# Mutating a nanobody against a SiaC family protein

The target was a bacterial SiaC family regulatory phosphoprotein domain-containing protein.

Target sequence: MEKLYIKPTKSTPEINFDPEKRKLSIRGESYPENSFEFYNPIFKWLEDFFNEISDEEVIFEFEISYLNTSSTKSIMFILDILEEAYEENKKIKINWYYDEDNEFSYEIAENFMEDLNIPFEMIKK

Starting nanobody, numbered sequentially along its chain: QVQLQESGGGLVQAGGSLRLSCAASGSISSRDLVGWYRQAPGKQREFVAISLRKKTLYAGSVKGRFTISRDNAKNTVYLQMNSLEPEDTAVYYCNVTILIDEYWGQGTQVTVSA

Co-folded model of the target and the binder:
């Protein structure tokens, strides 16, 4: 399975999915005009990835400073893919990196983790 | 194609409650993202609550007062609105996202009097 790398833009985050290291990251801000157009290949890559792995540990890292509403929906879809894989006994850990003075990032992460069963750690940068 | 019809809006005094319903013309699964949005006069549309499978997110201004829920057997989405304030006055829109497609209702007016 090939690595997925998407270069960041002003309105879209960096996507860096390394299937060999099983380290997947999303970093930056997200407010594209068409959020699902940007995120759809990411959903497909993640579904294929979790269908290929067995019991190897996967680290998913978020370092998100801002999400518009449509991007928030897309992150919810990503978390649902991760949670489904976790319910199928895949080993997944989520690390969420935040800046101390970024209340948005901290608050949205707390919202995401509230009902999430995957090990989720908030990490101050 | 999914058509959405909101109902349950109306006039209510501050501190009161309303329950909004959104009936969908097609099947809604737990894997479809459902939500409620609102638009007050002269303002942009803002999200109120969104839900996907077991996850829910609420706008900070409504958290603790509003509850989104769904009955997938009836293809219906609900918004229970408690402790209503005049600032909650808006047209409320139901939204369903299935894969990359978004569907919107026509809206239902909620007016909260002081």

All structures and changes in binding described here were predicted, not measured.

## Trial 1: K55->G + N95->W + I100->D

With these mutations, predicted association with the target deteriorated sharply from the baseline, here the starting nanobody. Binder K55 (CDR2) had only grazed the target, while in CDR3, N95 had hydrogen-bonded to target K73 and I100 had packed against target F36 and N40. The variant could not be placed reliably; losing the bond or putting a charge beside F36 may have contributed.

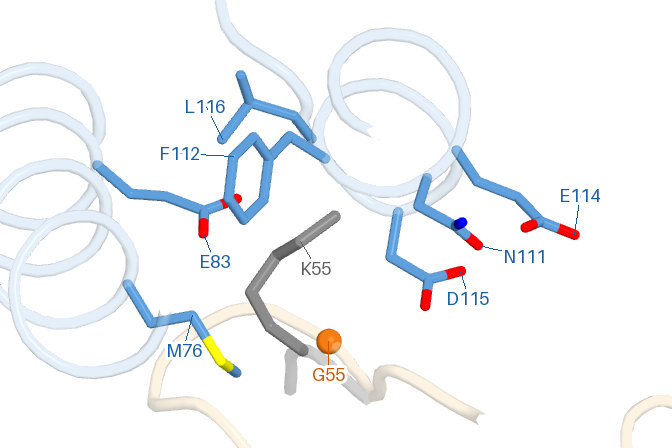
K55->G laid onto the earlier pose near target M76, F112 and D115, with the old side chain gray, the new orange and the target blue. Only one of the repeated predictions is pictured each time, with dashes for its possible hydrogen bonds; a bond that most other predictions lack is treated as absent in the text.

## Trial 2: I50->T + L57->Q

This variant was predicted to bind far worse. In CDR2, both original side chains had rested on target M76, and L57 also on N111 and F112. No dependable pose emerged, plausibly because polar replacements suited this largely hydrophobic patch poorly.

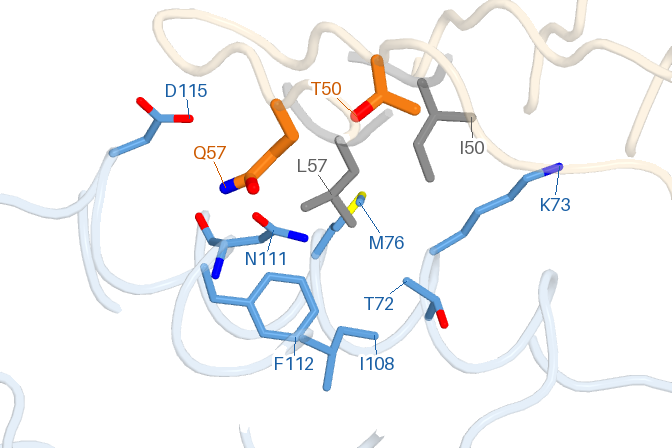
I50->T and L57->Q near target M76, N111 and F112.

## Trial 3: I100->F + E102->D

The binder carrying these CDR3 mutations was predicted to outperform the baseline, and replaced it. F100 kept target F36 and exchanged N40 for F43, while the shorter D102 preserved the salt bridge to target K73. Aromatic packing may have helped, though neither mutation was tested alone.

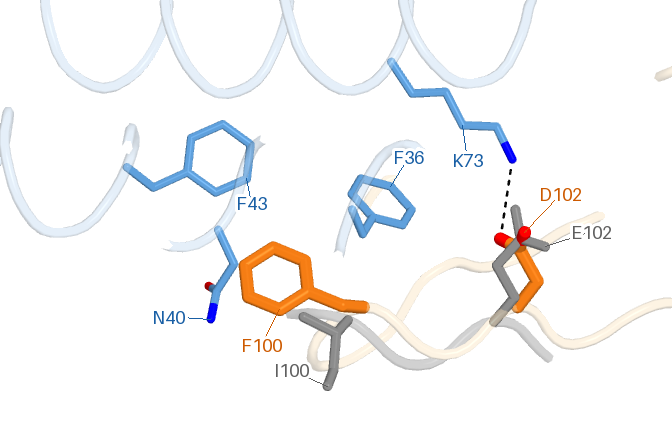
I100->F and E102->D with target F36, F43 and K73.

## Trial 4: K54->R + K55->I + L57->V

For this CDR2 variant, predicted affinity rose greatly, and it became the baseline. Binder K55 had lain on target M76 and F112, making backbone hydrogen bonds; I55 gave up those bonds but extended its packing to L79, D80 and L116. R54 moved its salt bridge from target E87 to E83 and bonded to the D115 backbone. V57 retained M76 and F112 but released N111. Fuller hydrophobic burial was a likely contributor, although all three changed together.

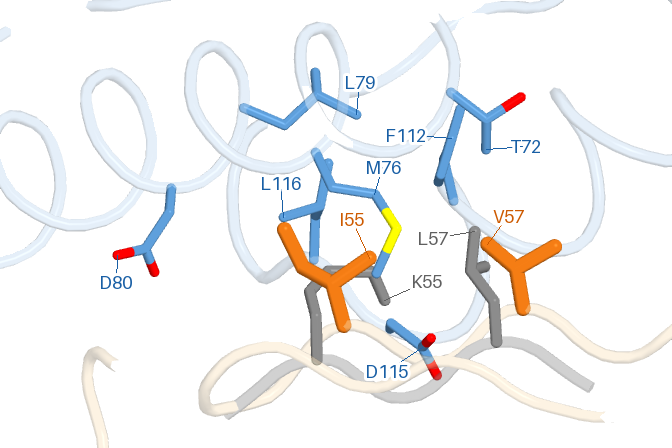
K55->I and L57->V among target M76, L79, F112 and L116.

## Trial 5: I50->L + S51->T + R53->T

These CDR2 mutations yielded a binder predicted to grip about as firmly, so the baseline stayed. L50 added target K73 to its M76 contact, and position 51 remained peripheral. T53 traded salt bridges with target D80 and E87 for a hydrogen bond to D80. Binder R54 picked up E87, perhaps compensating.

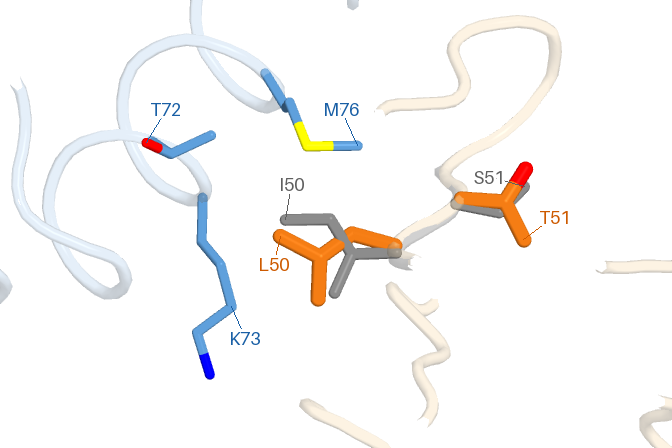
I50->L and S51->T near target K73 and M76.

## Trial 6: R31->N + R54->N + F100->W

With this set, modelled association weakened. The asparagines lost the salt bridges from binder R31 (CDR1) to target D80 and E84, and from R54 to E83. W100 reached further, to target S74 and F77, but apparently could not offset removing two positive charges from an acidic surface.

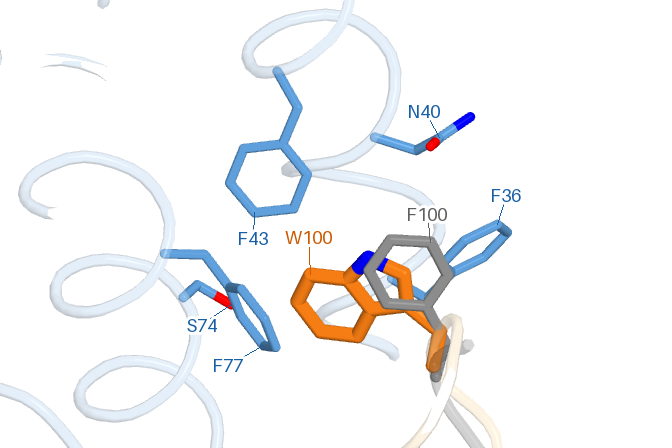
F100->W with target F36, F43, S74 and F77.

## Trial 7: T56->H + Y58->Q + F100->Y

This variant was expected to bind about equally and was not kept. H56 retained the hydrogen bond to target D115, which used the binder's backbone rather than its side chain. Position 58 made no lasting contact either way. Y100 preserved the aromatic packing and added target F77.

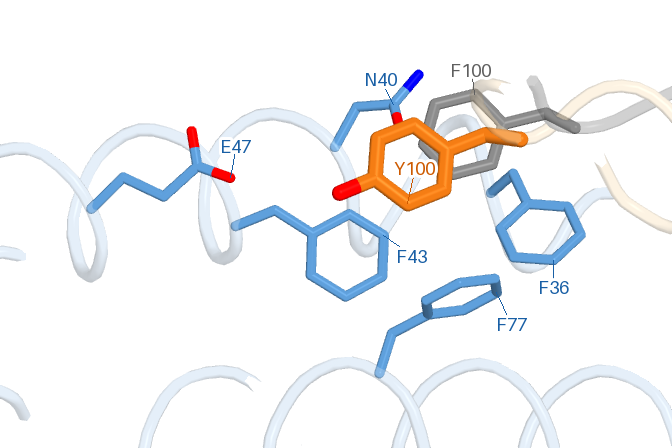
F100->Y with target F36, F43 and F77.

## Trial 8: L52->N + I55->V + F100->L

This binder underperformed the baseline in predicted binding. In CDR2, L52 had covered target M76, F77 and D80, whereas N52 only bonded to the M76 backbone. The smaller V55 lost L79 and D80, while L100 still met F36 and F43. Thinner CDR2 packing seemed the likelier cause.

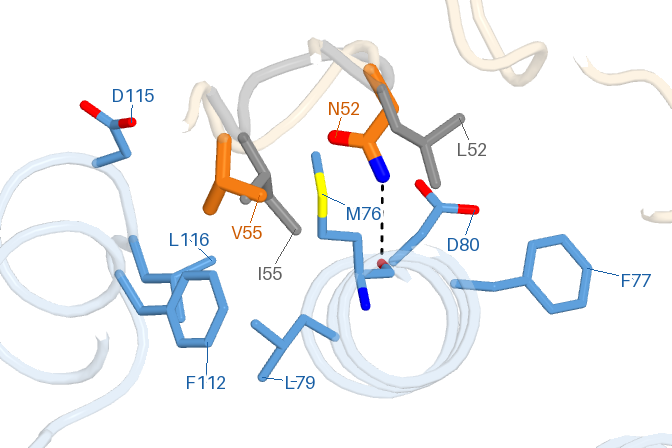
L52->N and I55->V near target M76, F77, L79 and D80.

## Trial 9: Y58->H + F100->V

Here predicted affinity stayed level, and the baseline was retained. H58, like the tyrosine, did not engage the target. V100 kept target F36 but lost F43, suggesting that an aromatic ring was dispensable in this background.

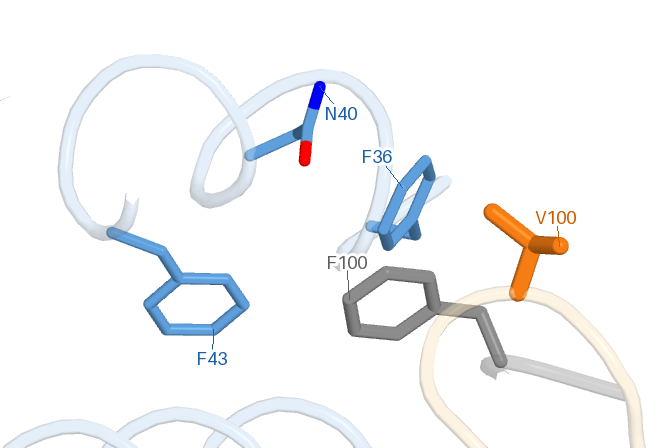
F100->V beside target F36 and F43.

## Trial 10: I50->T + Y58->R + D102->S

The resulting binder was expected to grip less firmly. T50 still touched target M76, though with less nonpolar surface, and R58 found no partner. S102 lost the salt bridge to target K73. Either that loss or the polar residue at 50 could have been responsible.

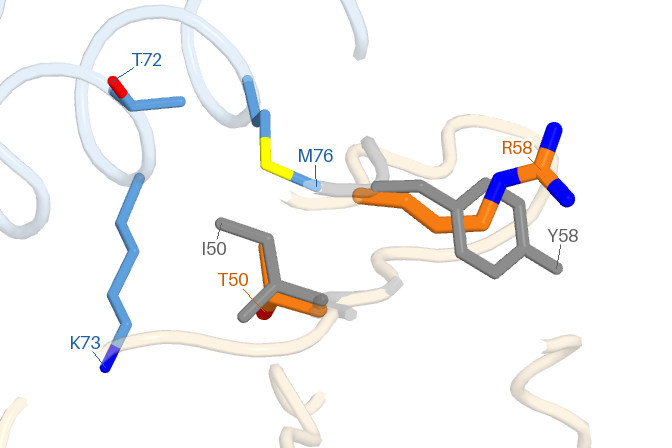
I50->T and Y58->R with target T72, K73 and M76.

## Trial 11: L52->G + R53->S + F100->G

With these truncations, computed association deteriorated severely. G52 and G100 scarcely reached target M76 and F36, respectively, and S53 kept only a hydrogen bond to D80. Since a similar change at 53 had been tolerated in trial 5, the two stripped hydrophobic contacts probably mattered more.

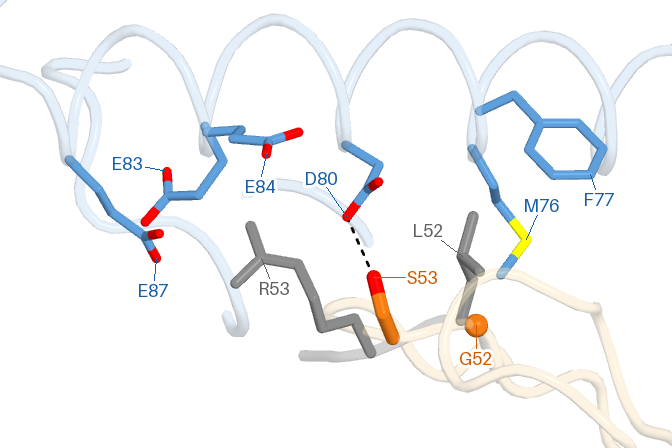
L52->G and R53->S near target M76, F77, D80 and E87.

## Trial 12: L33->I + R54->Y

This variant was predicted to bind worse. In CDR1, L33 had spanned target K73, M76 and F77, but its isomer I33 reached only K73, suggesting that shape mattered. Y54 still lay against target E83, without the salt bridge or the bond to D115.

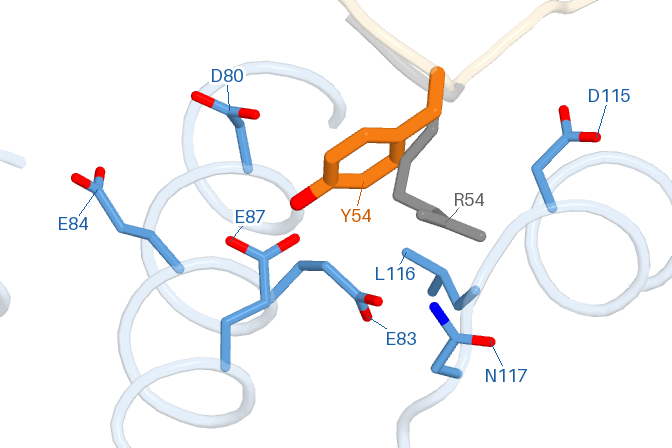
R54->Y near target E83, E87 and D115.

## Trial 13: I50->Y + I55->A + F100->L

This binder fell far short of the baseline in predicted binding. Y50 spread onto target T69, T72 and K73, and L100 kept F36 and F43 while adding F77. A55, however, lost nearly all the isoleucine's packing. The added contacts apparently could not repay that loss, and the bulky tyrosine may itself have fitted badly.

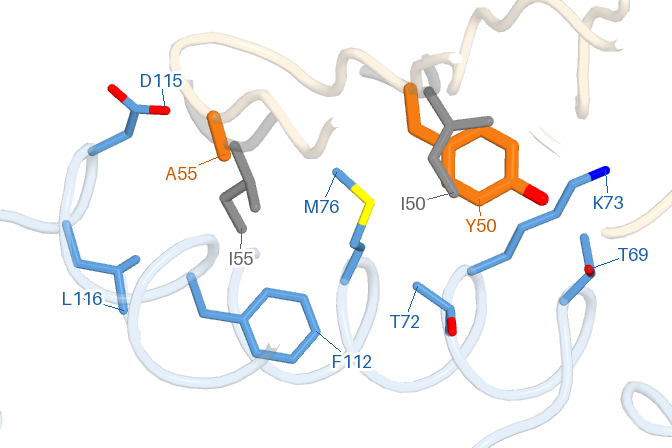
I50->Y and I55->A near target T69, M76, F112 and L116.

## Trial 14: L52->F + T56->I

For this pair, predicted affinity fell steeply. F52 met the same target residues as leucine, and I56 kept the backbone bond to target D115, so their own contacts did not explain the drop. Binder L33 lost target M76 and F77, hinting that the ring had displaced it.

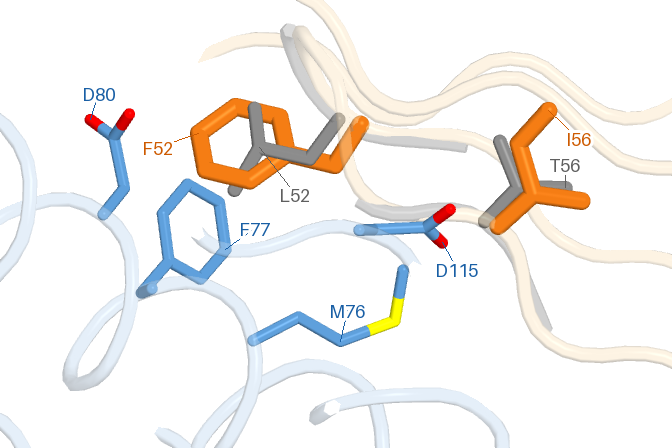
L52->F and T56->I with target M76, F77, D80 and D115.

## Trial 15: L52->G + I55->F + N95->Y

These mutations yielded a much looser predicted grip. F55 kept all the isoleucine's partners, but G52 again gave up its packing. Y95 leaned on target K73 instead of hydrogen-bonding to it, and binder Y37 also lost its bond to K73. Amid these losses, F55 could not be judged separately.

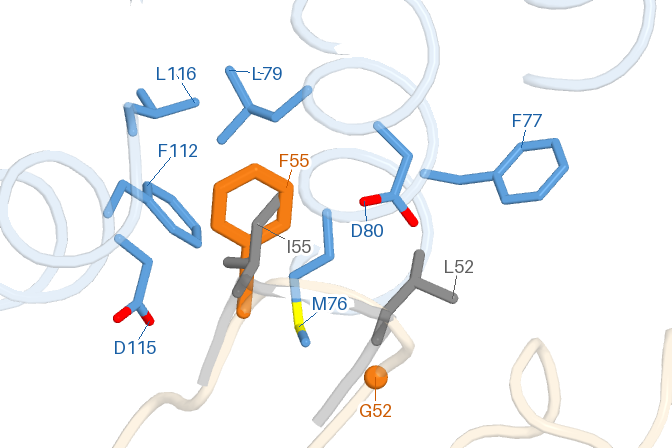
L52->G and I55->F among target M76, F77, L79 and F112.

## Trial 16: I55->L + Y58->H

With these mutations, predicted association held, and the baseline remained. L55 lost target D80 and F112 but kept M76, L79 and L116, while H58 again made no lasting contact. A similarly sized aliphatic side chain seemed sufficient at 55.

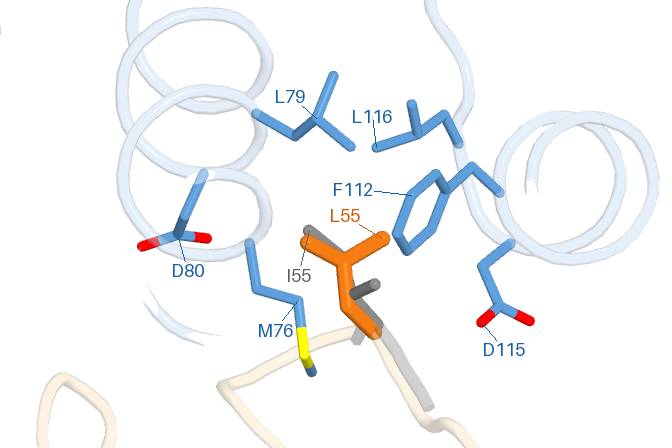
I55->L among target M76, L79, F112 and L116.

## Trial 17: R53->H + I55->T

This variant was expected to bind much worse. H53 replaced two salt bridges with a hydrogen bond to target D80, much as the tolerated T53 had. That pointed toward the smaller, polar T55, which kept target F112 and L116 but lost M76, L79 and D80.

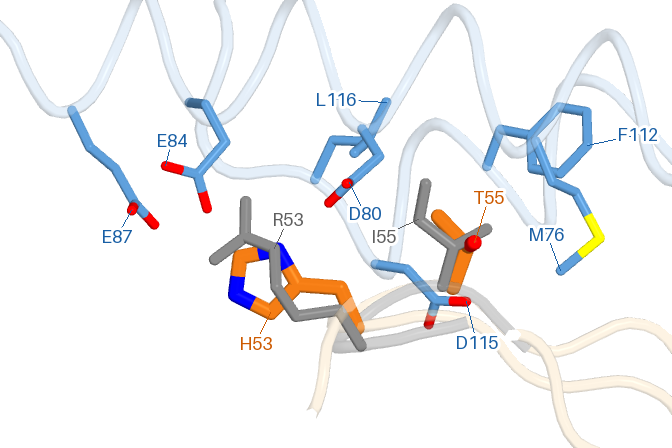
R53->H and I55->T near target M76, D80, E87 and L116.

## Trial 18: L33->N + I50->G + Y58->K

This binder was predicted to underperform the baseline. N33 retained only target K73, G50 hardly reached M76, and K58 merely brushed N111. Withdrawing two hydrophobic side chains from around M76 probably accounted for the decline.

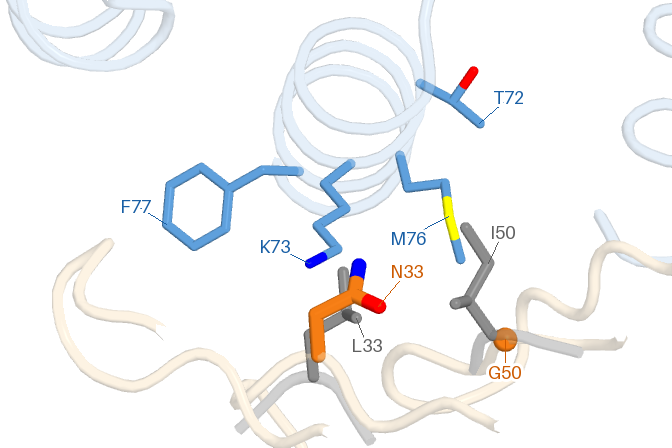
L33->N and I50->G near target K73, M76 and F77.

## The final design and what the target wants

The best design came from trial 4 and carried K54->R + K55->I + L57->V + I100->F + E102->D. It had a confidently modelled interface and was predicted to bind far better than the start.

Final sequence: QVQLQESGGGLVQAGGSLRLSCAASGSISSRDLVGWYRQAPGKQREFVAISLRRITVYAGSVKGRFTISRDNAKNTVYLQMNSLEPEDTAVYYCNVTILFDDYWGQGTQVTVSA

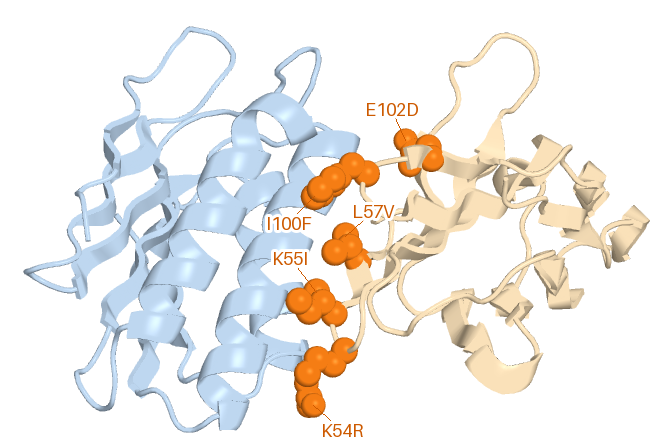
The whole final complex, with the target pale blue, the binder pale orange and the mutated side chains as orange spheres.

The predictions favored aliphatic packing around target M76, F77, L79, F112 and L116. On the binder, this meant leucine at 33 and 52, isoleucine or leucine at 50 and 55, and valine at 57. Binder position 100 met target F36 with phenylalanine, tyrosine or valine about equally well.

Around this core, the predictions favored complementary charge. Binder R31 and R54 faced acidic target D80, E83 and E84, while R53 appeared more replaceable. Target K73 took a salt bridge from an acidic residue at binder 102 and hydrogen bonds from Y37 and N95. Position 58 tolerated glutamine or histidine.

The changes to avoid, inferred from combined mutations, were polar or very small side chains in the hydrophobic core, aromatic rings at 50, 52 or 95, and loss of the charges at 31, 54 or 102. Extra contacts alone did not ensure better predicted binding.